The target was a rhodanese-related sulfurtransferase from Hyphomicrobiales, possibly a single domain of the protein.

Target sequence: MRPRVPFRCLSAPAARALLGSVGPLVLDARDASAFAAGRLDGALHLSRGTLADLIAQTPRRRPILIYCYHGHASREYAQIFSDFGFLEVYSLDGGYEGWGNSG

Starting nanobody, numbered sequentially along the chain: QVQLVESGGGLVQAGGSLRLSCAASGRTSSIHAMGWFRQAPGKERDIVAAISFSLSFTYYADSVKGRFTISRDNAKNTVYLQMNSLKPEDTAVYYCNAVEDGGFLGDEGGSWGQGTQVTVSS

Here is the predicted structure of the unmutated complex.
């Protein structure tokens, strides 16, 4: 972690603050049917099949917020982005299930 | 400080194979990923393949997907690029790059090897 932290885990309130301030790339690492059924606004689907293109196409300075169902798989993806030197990588604690989505 | 030494380049006929090696030495515990880049004369240096050390995720440029394989020998701090079905357009100097703390893949100010020439004749 010199000086780049591998990634940071964010609570839902902290993630909401991030979304409102900087417009991160939001990545949904759940399965395709869950993604199609509902997702955070503007989220792109992240899978092993899309990961390489996202790494190639995303500017290294663009903040990235990754979520999955419960916040575990998203940490693995966050670590991969961080390993390749992305500067601001976040994983959502609690995932989609913990987002507080009333709809 | 990390030093990178490439080897395995050479002259090969189209359709042939080569295996490049990049051996890392020095403060290798700070390395988080390694990648291969290539540069043809008059062109910019382009990424070819990369591997994440924490999860062994592999990345390939579209132009080499299915033909090239990147792998890592954890015990030797060495990364390999197996290049099969080589084409004349693969001709370039191939460079190894290491991502260290505070760096990113392809960082011009980062750790690079000296390069190894690959020439594919038609």
């Amino acid at each position: 972690m010199r000086p780049r932290v591998p990634f940071r885990c964010l609570s839902a309130p902290a993630a909401r603050a991030l979304l409102g301030s900087v417009g991160p790339l939001v990545l949904d690492a759940r399965d395709a049917s869950a993604f199609a059924a509902g997702r955070l606004d503007g989220a792109l689907h992240l899978s092993r099949g899309t990961l390489a293109d996202l790494i190639a196409q995303t500017p290294r300075r663009r903040p990235i917020l990754i979520y999955c169902y419960h916040g575990h798989a998203s940490r693995e993806y966050a670590q991969i982005f961080s390993d390749f030197g992305f500067l601001e990588v976040y994983s959502l604690d609690g995932g989609y299930e913990g987002w507080g989505n009333s709809g | 400080q990390v030093q990178l030494v490439e080897s395995g380049g050479g002259l090969v006929q189209a359709g042939g194979s080569l295996r490049l090696s990049c051996a890392a030495s020095g403060r290798t515990s700070s390395i988080h990923a390694m990648g291969w880049f290539r540069q043809a004369p008059g062109k910019e240096r382009d990424i070819v393949a990369a591997i994440s050390f924490s999860l062994s995720f592999t990345y390939y440029a579209d132009s080499v997907k299915g033909r090239f394989t990147i792998s890592r020998d954890n015990a030797k701090n060495t990364v390999y690029l197996q290049m099969n079905s080589l084409k004349p357009e693969d001709t370039a100097v191939y460079y190894c790059n290491a991502v260290e703390d505070g760096g990113f893949l392809g960082d011009e100010g980062g750790s690079w090897g000296q390069g190894t020439q690959v020439t594919v004749s038609s």

All structures were computer models, and every effect on binding was predicted from them rather than measured.

The mutant carrying L55R, F57L, G102Q and F104Y was predicted to be deleterious. In the starting binder, CDR2 residue Leu55 lay against the target's Glu76 and Ile80, while its neighbour Phe57 covered a hydrophobic patch of Leu51, Ala52, Ile55, Ile80 and Phe84. The mutant could not be placed reliably, perhaps because a charge and a smaller side chain suited this surface less well. The starting design remained the current lead.

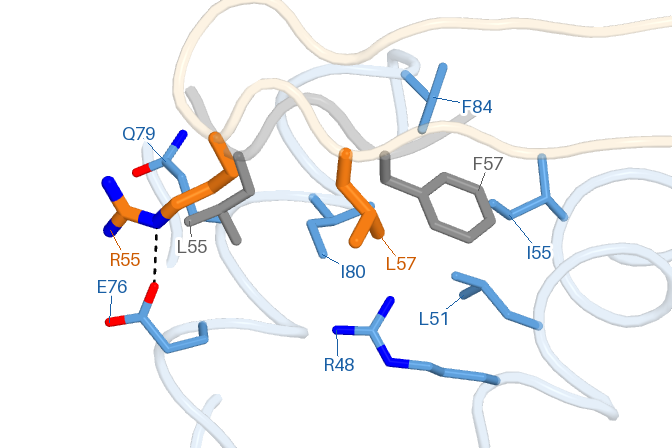
F57L and L55R near target Leu51, Ile55, Glu76, Ile80 and Phe84, with old side chains gray, new ones orange and target residues blue. These views use one predicted model apiece and draw its polar contacts as dashes; the text counts only contacts that most of the models share.

For S54R, L55W, G102S and F104L together, the predicted effect was negative. Binder Ser54 had hydrogen-bonded to target Asp83, and Phe104 in CDR3 had rested on target Arg60 and Gly85. No dependable pose emerged, and the bulkier CDR2 residues may have crowded the interface.

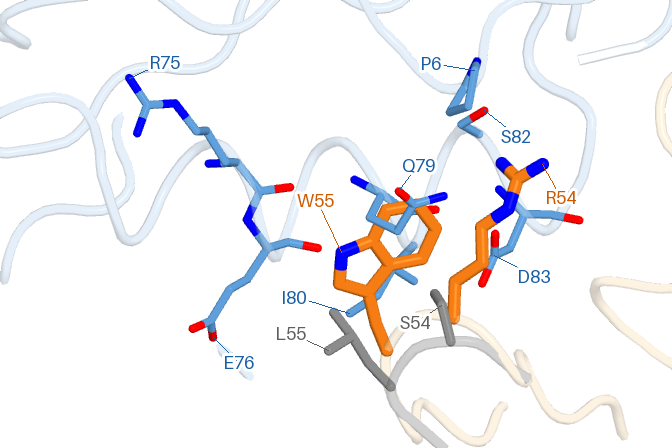
L55W and S54R, overlaid on the earlier pose, near target Glu76, Gln79, Ile80 and Asp83.

Pairing F53L with F57I was predicted to be deleterious, and left the binding mode uncertain. Binder Phe53 had only grazed target Asp83, so the loss of the Phe57 ring from the hydrophobic patch seemed the likelier cause.

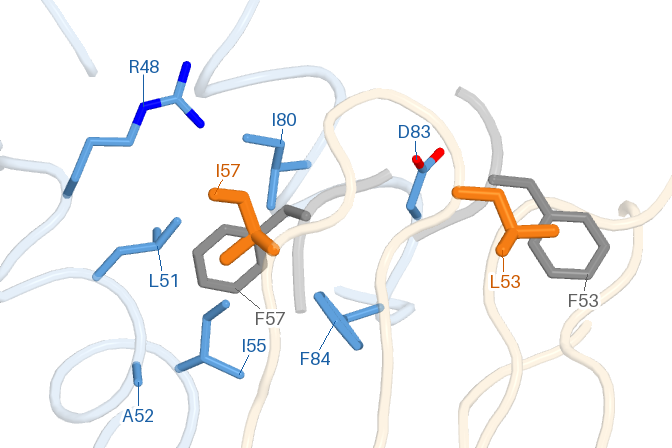
F57I and F53L near target Leu51, Ile55, Asp83 and Phe84.

The combination S52D, F57M, D101E and F104H was predicted to be strongly beneficial. The binder shifted on the target: Met57 kept contact with target Leu51, Ala52 and Phe84, and His104 lay against target Arg4, Asp83 and Gly85. Binder Leu55 gained packing on target Arg48 and Tyr77, plus a backbone hydrogen bond to Arg48. Glu101 made no lasting contact, and Asp52 touched target Ile80 but traded the serine's hydrogen bond to Asp83 for a like-charge approach. The gain may have come from the new pose as a whole, and this mutant became the current lead.

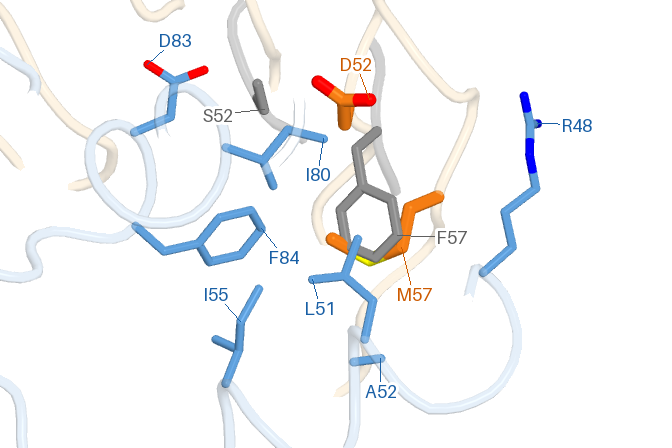
F57M and S52D near target Leu51, Ala52, Ile80, Asp83 and Phe84.

Y59F with L105I had a strongly negative predicted effect, with no reliable pose. Binder Tyr59 had covered target Ile55, Ala56 and Phe84, while Leu105 had touched Phe84 and formed a backbone-to-backbone hydrogen bond with Asp83. Either the missing hydroxyl or a branch next to that bonded backbone could have mattered.

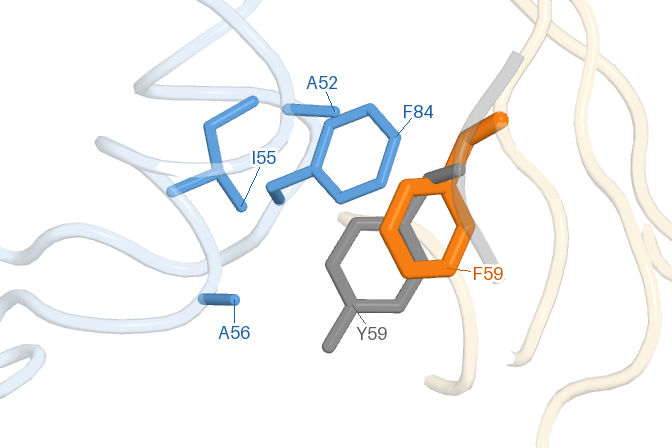
Y59F near target Ala52, Ile55, Ala56 and Phe84.

The mutant with T58V, Y59F, G103T and L105M was predicted to be strongly deleterious. Binder Phe59 lost the tyrosine's contact with target Ile55, and Met105 kept the bond to target Asp83 but no longer lay on Phe84. Thr103 lacked the backbone hydrogen bond that glycine had made to target Arg4, while position 58 stayed peripheral. Several small losses probably added up.

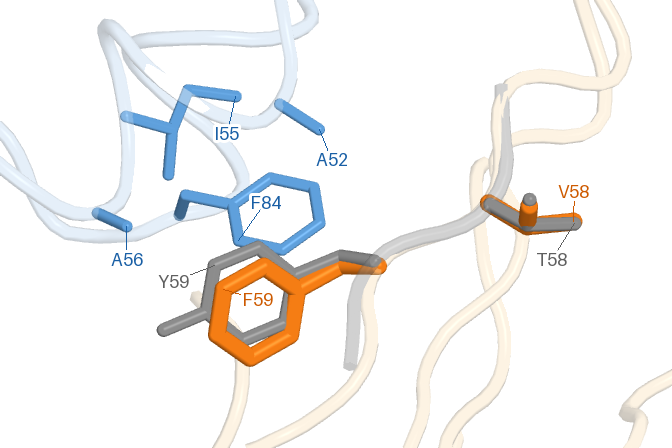
Y59F and T58V near target Ala52, Ile55, Ala56 and Phe84.

A33V and M57R together gave a strongly negative predicted effect. Binder Ala33, in CDR1, had merely brushed target Asp83, whereas Met57 had sat on the hydrophobic patch. No trustworthy complex was modelled, consistent with the cost of burying an arginine there.

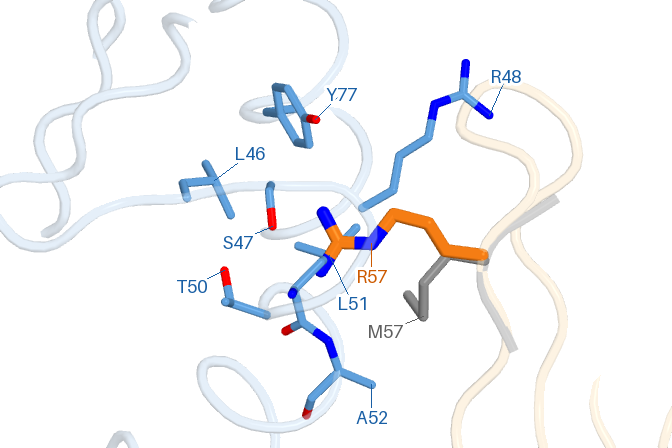
M57R, overlaid on the earlier pose, near target Arg48, Leu51, Ala52 and Tyr77.

Introducing A33R and V99K was predicted to be strongly deleterious. Both binder positions had been near target Asp83, with Val99 packed against it. Positive charges might have complemented the aspartate, but the pose became uncertain, possibly because the long side chains lacked room.

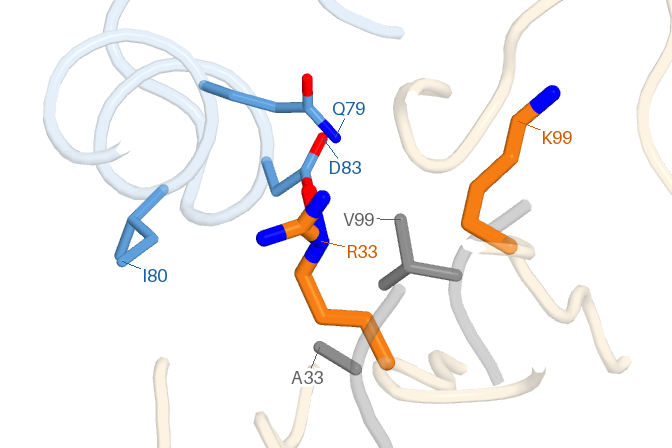
A33R and V99K near target Gln79, Ile80 and Asp83.

The predicted effect of S54G, Y59S, V99P and G103A was strongly negative. The mutant lacked both the Ser54 hydroxyl, at a position that had hydrogen-bonded to target Glu76, and the Tyr59 ring, while proline and alanine may have constrained CDR3. Without a reliable pose, these explanations could not be separated.

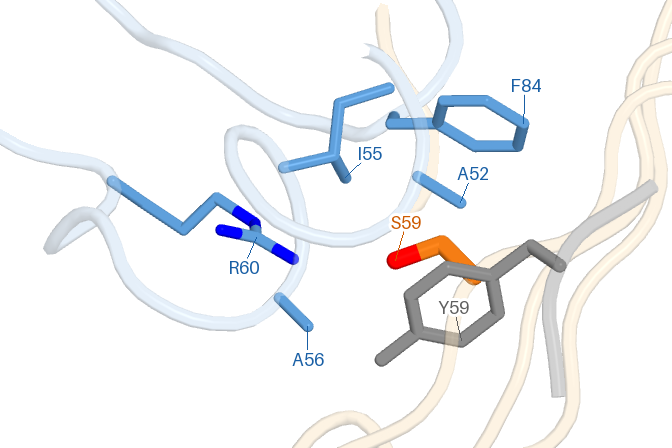
Y59S near target Ala52, Ile55, Ala56 and Phe84.

S54L, Y59Q, G103L and L105I were jointly predicted to be strongly deleterious, and the mutant found no settled placement. Glutamine was probably a poor substitute for a ring over target Ile55 and Phe84, and both CDR3 mutations altered residues whose backbones had bonded to the target.

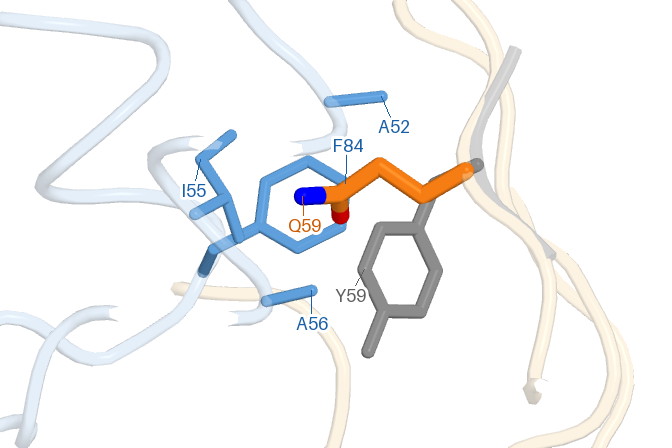
Y59Q, overlaid on the earlier pose, near target Ile55, Ala56 and Phe84.

The mutant combining H32Y, M57Y, V99K and L105W had a strongly negative predicted effect. Binder His32 had been only marginally involved, but Met57 and Leu105 had both met target Phe84. Larger residues may have overfilled that region, although the model was too uncertain to show it.

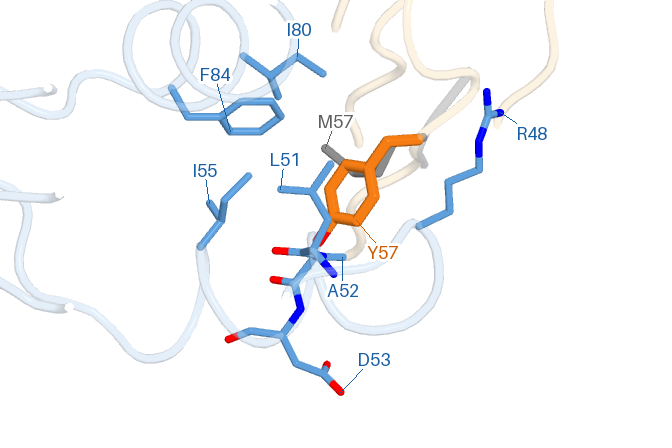
M57Y, overlaid on the earlier pose, near target Leu51, Ala52, Ile55 and Phe84.

H32N, L55H, M57L and Y59F in combination were predicted to be strongly deleterious. The three altered CDR2 residues had together covered the target from Arg48 and Tyr77 across to Phe84. No credible pose remained, suggesting that this surface needed particular shapes as well as hydrophobicity.

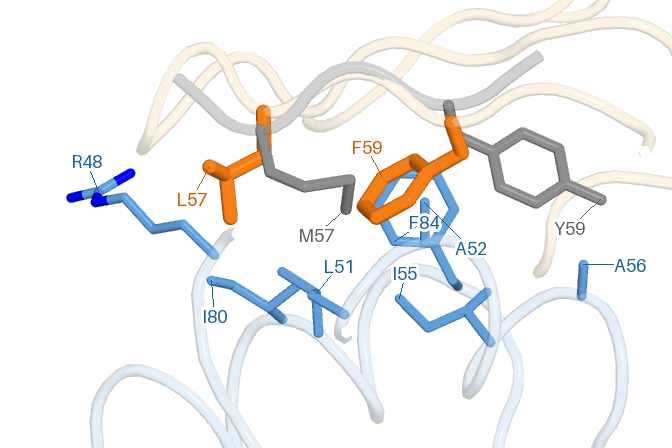
Y59F and M57L near target Leu51, Ala52, Ile55, Ala56 and Phe84.

For L55F with L105F, the predicted effect was negative. Binder Phe105 preserved the backbone bond and lay against target Asp83 and Phe84. Phe55, however, touched only target Glu76, giving up the leucine's contacts with Arg48, Tyr77 and Ile80. Binder Met57 also slid from target Ala52 and Phe84 toward Tyr77, and framework Asp62 approached the like-charged target Asp53. The ring at 55 appeared to be the poorer fit.

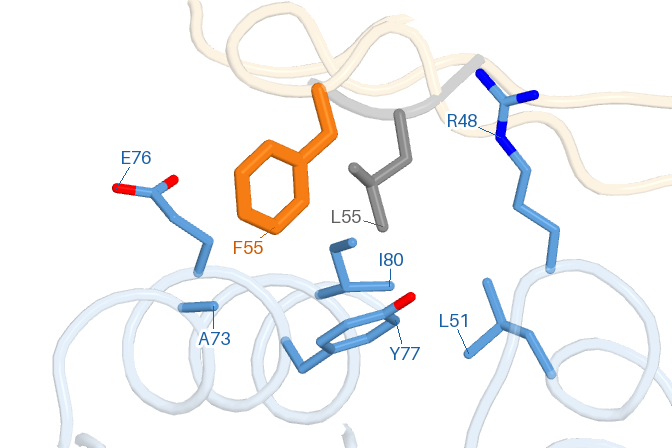
L55F near target Arg48, Glu76, Tyr77 and Ile80.

D52Y plus L55I was predicted to be strongly deleterious and gave no dependable complex. Both binder positions had touched target Ile80, where a bulky tyrosine or a differently branched side chain at 55 could have disturbed the fit.

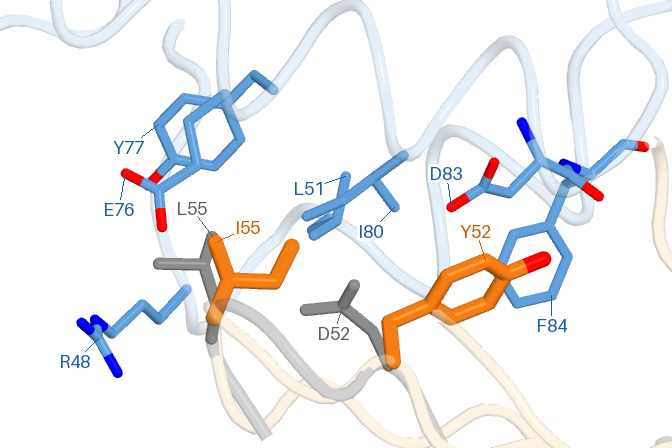
L55I and D52Y, overlaid on the earlier pose, near target Arg48, Tyr77, Ile80 and Asp83.

The mutant with D52T and L105F was predicted to be beneficial. Binder Thr52 retained contact with target Ile80 without placing a negative charge beside Asp83. Phe105 made the same contacts as leucine, and binder Met57 lost touch with target Ala52. Relief of charge repulsion was the plausible explanation, though it was not tested alone. Both mutations were carried into the current lead.

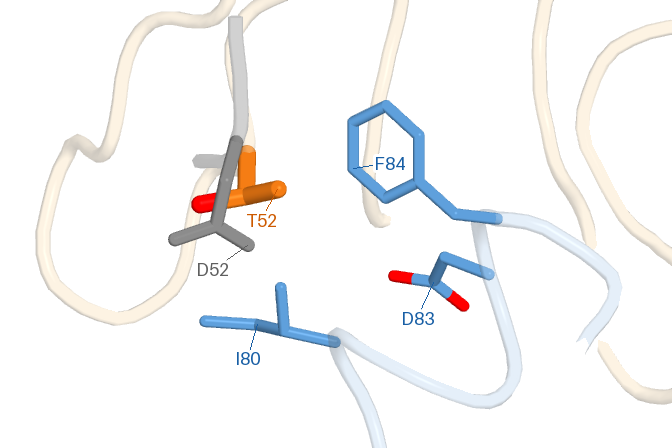
D52T near target Ile80, Asp83 and Phe84.

F53W, S54G, S56G and M57F together had a positive predicted effect. Where methionine had reached only target Leu51 and Phe84, the restored Phe57 also covered Ala52, Ile55 and Ile80. Binder Gly54 gave up the hydrogen bond to target Glu76, and positions 53 and 56 made no steady contact before or after. Fuller coverage of the patch probably outweighed the lost bond, and this mutant became the current lead.

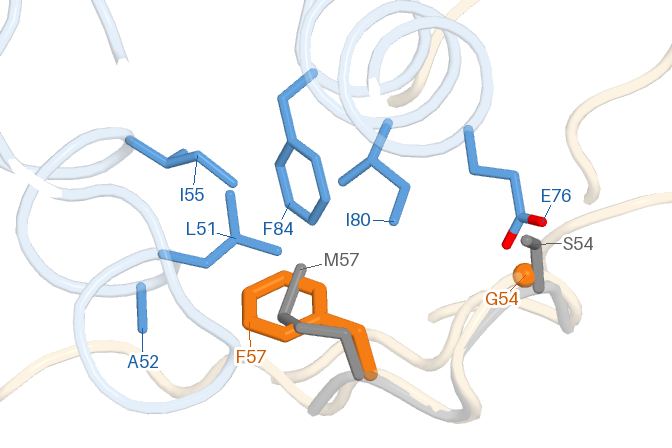
M57F and S54G near target Leu51, Ala52, Ile55, Glu76, Ile80 and Phe84.

Combining G102R with F105L was predicted to be deleterious. Binder Arg102 reached target Pro6, whereas glycine had skimmed Pro3 and Arg4, and Leu105 kept the contacts of phenylalanine. Binder His32 lost its hydrogen bond and packing with target Gln79, though the contacts gave no clear cause for the decline.

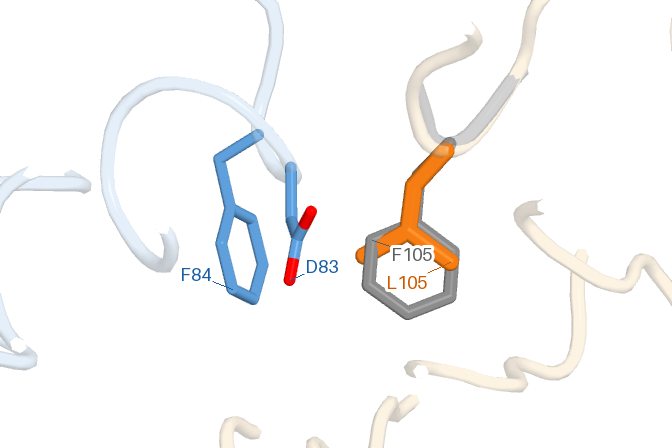
F105L near target Asp83 and Phe84.

H104F with F105L was predicted to be neutral. Binder Phe104 added target Arg4 to the histidine's contacts with Asp83 and Gly85, and Leu105 again held its place. His32 lost target Gln79 here too, so that loss alone was unlikely to explain the preceding result. The current lead was retained.

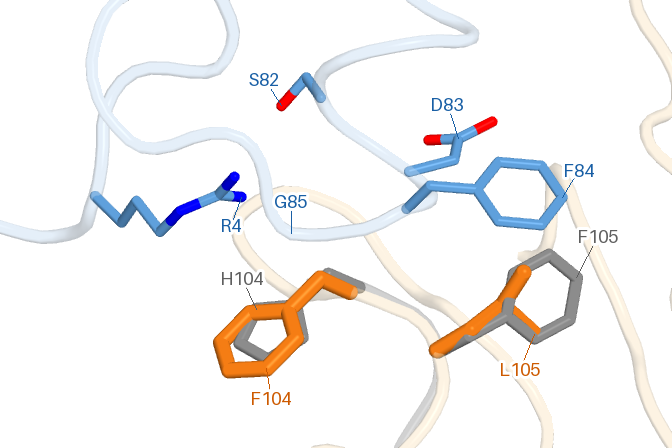
H104F and F105L near target Arg4, Asp83, Phe84 and Gly85.

The predicted effect of F57R and Y59N was strongly negative, and no reliable pose was obtained. Both binder rings had covered target Ala52, Ile55 and Phe84, a surface that charged and polar replacements were unlikely to complement.

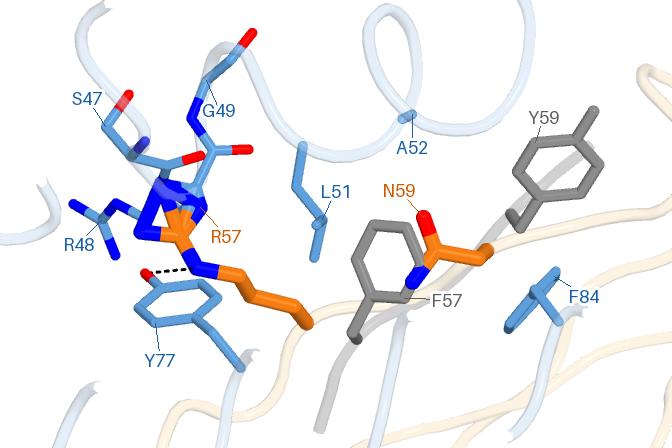
F57R and Y59N near target Arg48, Leu51, Ala52 and Phe84.

The best design overall carried S52T, F53W, S54G, S56G, D101E, F104H and L105F relative to the start. It had a confidently modelled interface and was predicted to bind far better than the starting nanobody.

Final sequence: QVQLVESGGGLVQAGGSLRLSCAASGRTSSIHAMGWFRQAPGKERDIVAAITWGLGFTYYADSVKGRFTISRDNAKNTVYLQMNSLKPEDTAVYYCNAVEEGGHFGDEGGSWGQGTQVTVSS

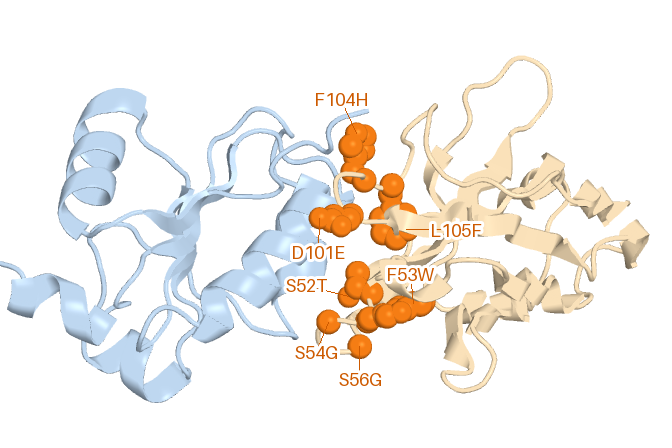
The final complex, with the target pale blue, the binder pale orange and side chains that differ from the start as orange spheres.

The predictions favored a binder that covered the target's helical hydrophobic patch with CDR2. Phe57 spanned it most fully, although methionine was workable, and Tyr59 extended the coverage to target Ala56. Binder Leu55 fitted against target Arg48, Tyr77 and Ile80, while framework Ile47 and CDR2 Ala50 helped enclose target Phe84. Every mutant that replaced Leu55 or Tyr59 fared worse, though each carried other mutations too.

Around target Asp83, the models favored a small, uncharged residue such as threonine at binder position 52, with His32 hydrogen-bonding to target Gln79 and Asp83. In CDR3, they favored Gly103 for its backbone bond to target Arg4, histidine or phenylalanine at 104, and phenylalanine or leucine at 105, bonded through the backbone to target Asp83 and resting on Phe84. The mutations to avoid, judging from these combined mutants, were charged or polar replacements at 55, 57 and 59, leucine or isoleucine at 57, added bulk at 52, 55 or 103, and long basic side chains at 33 and 99.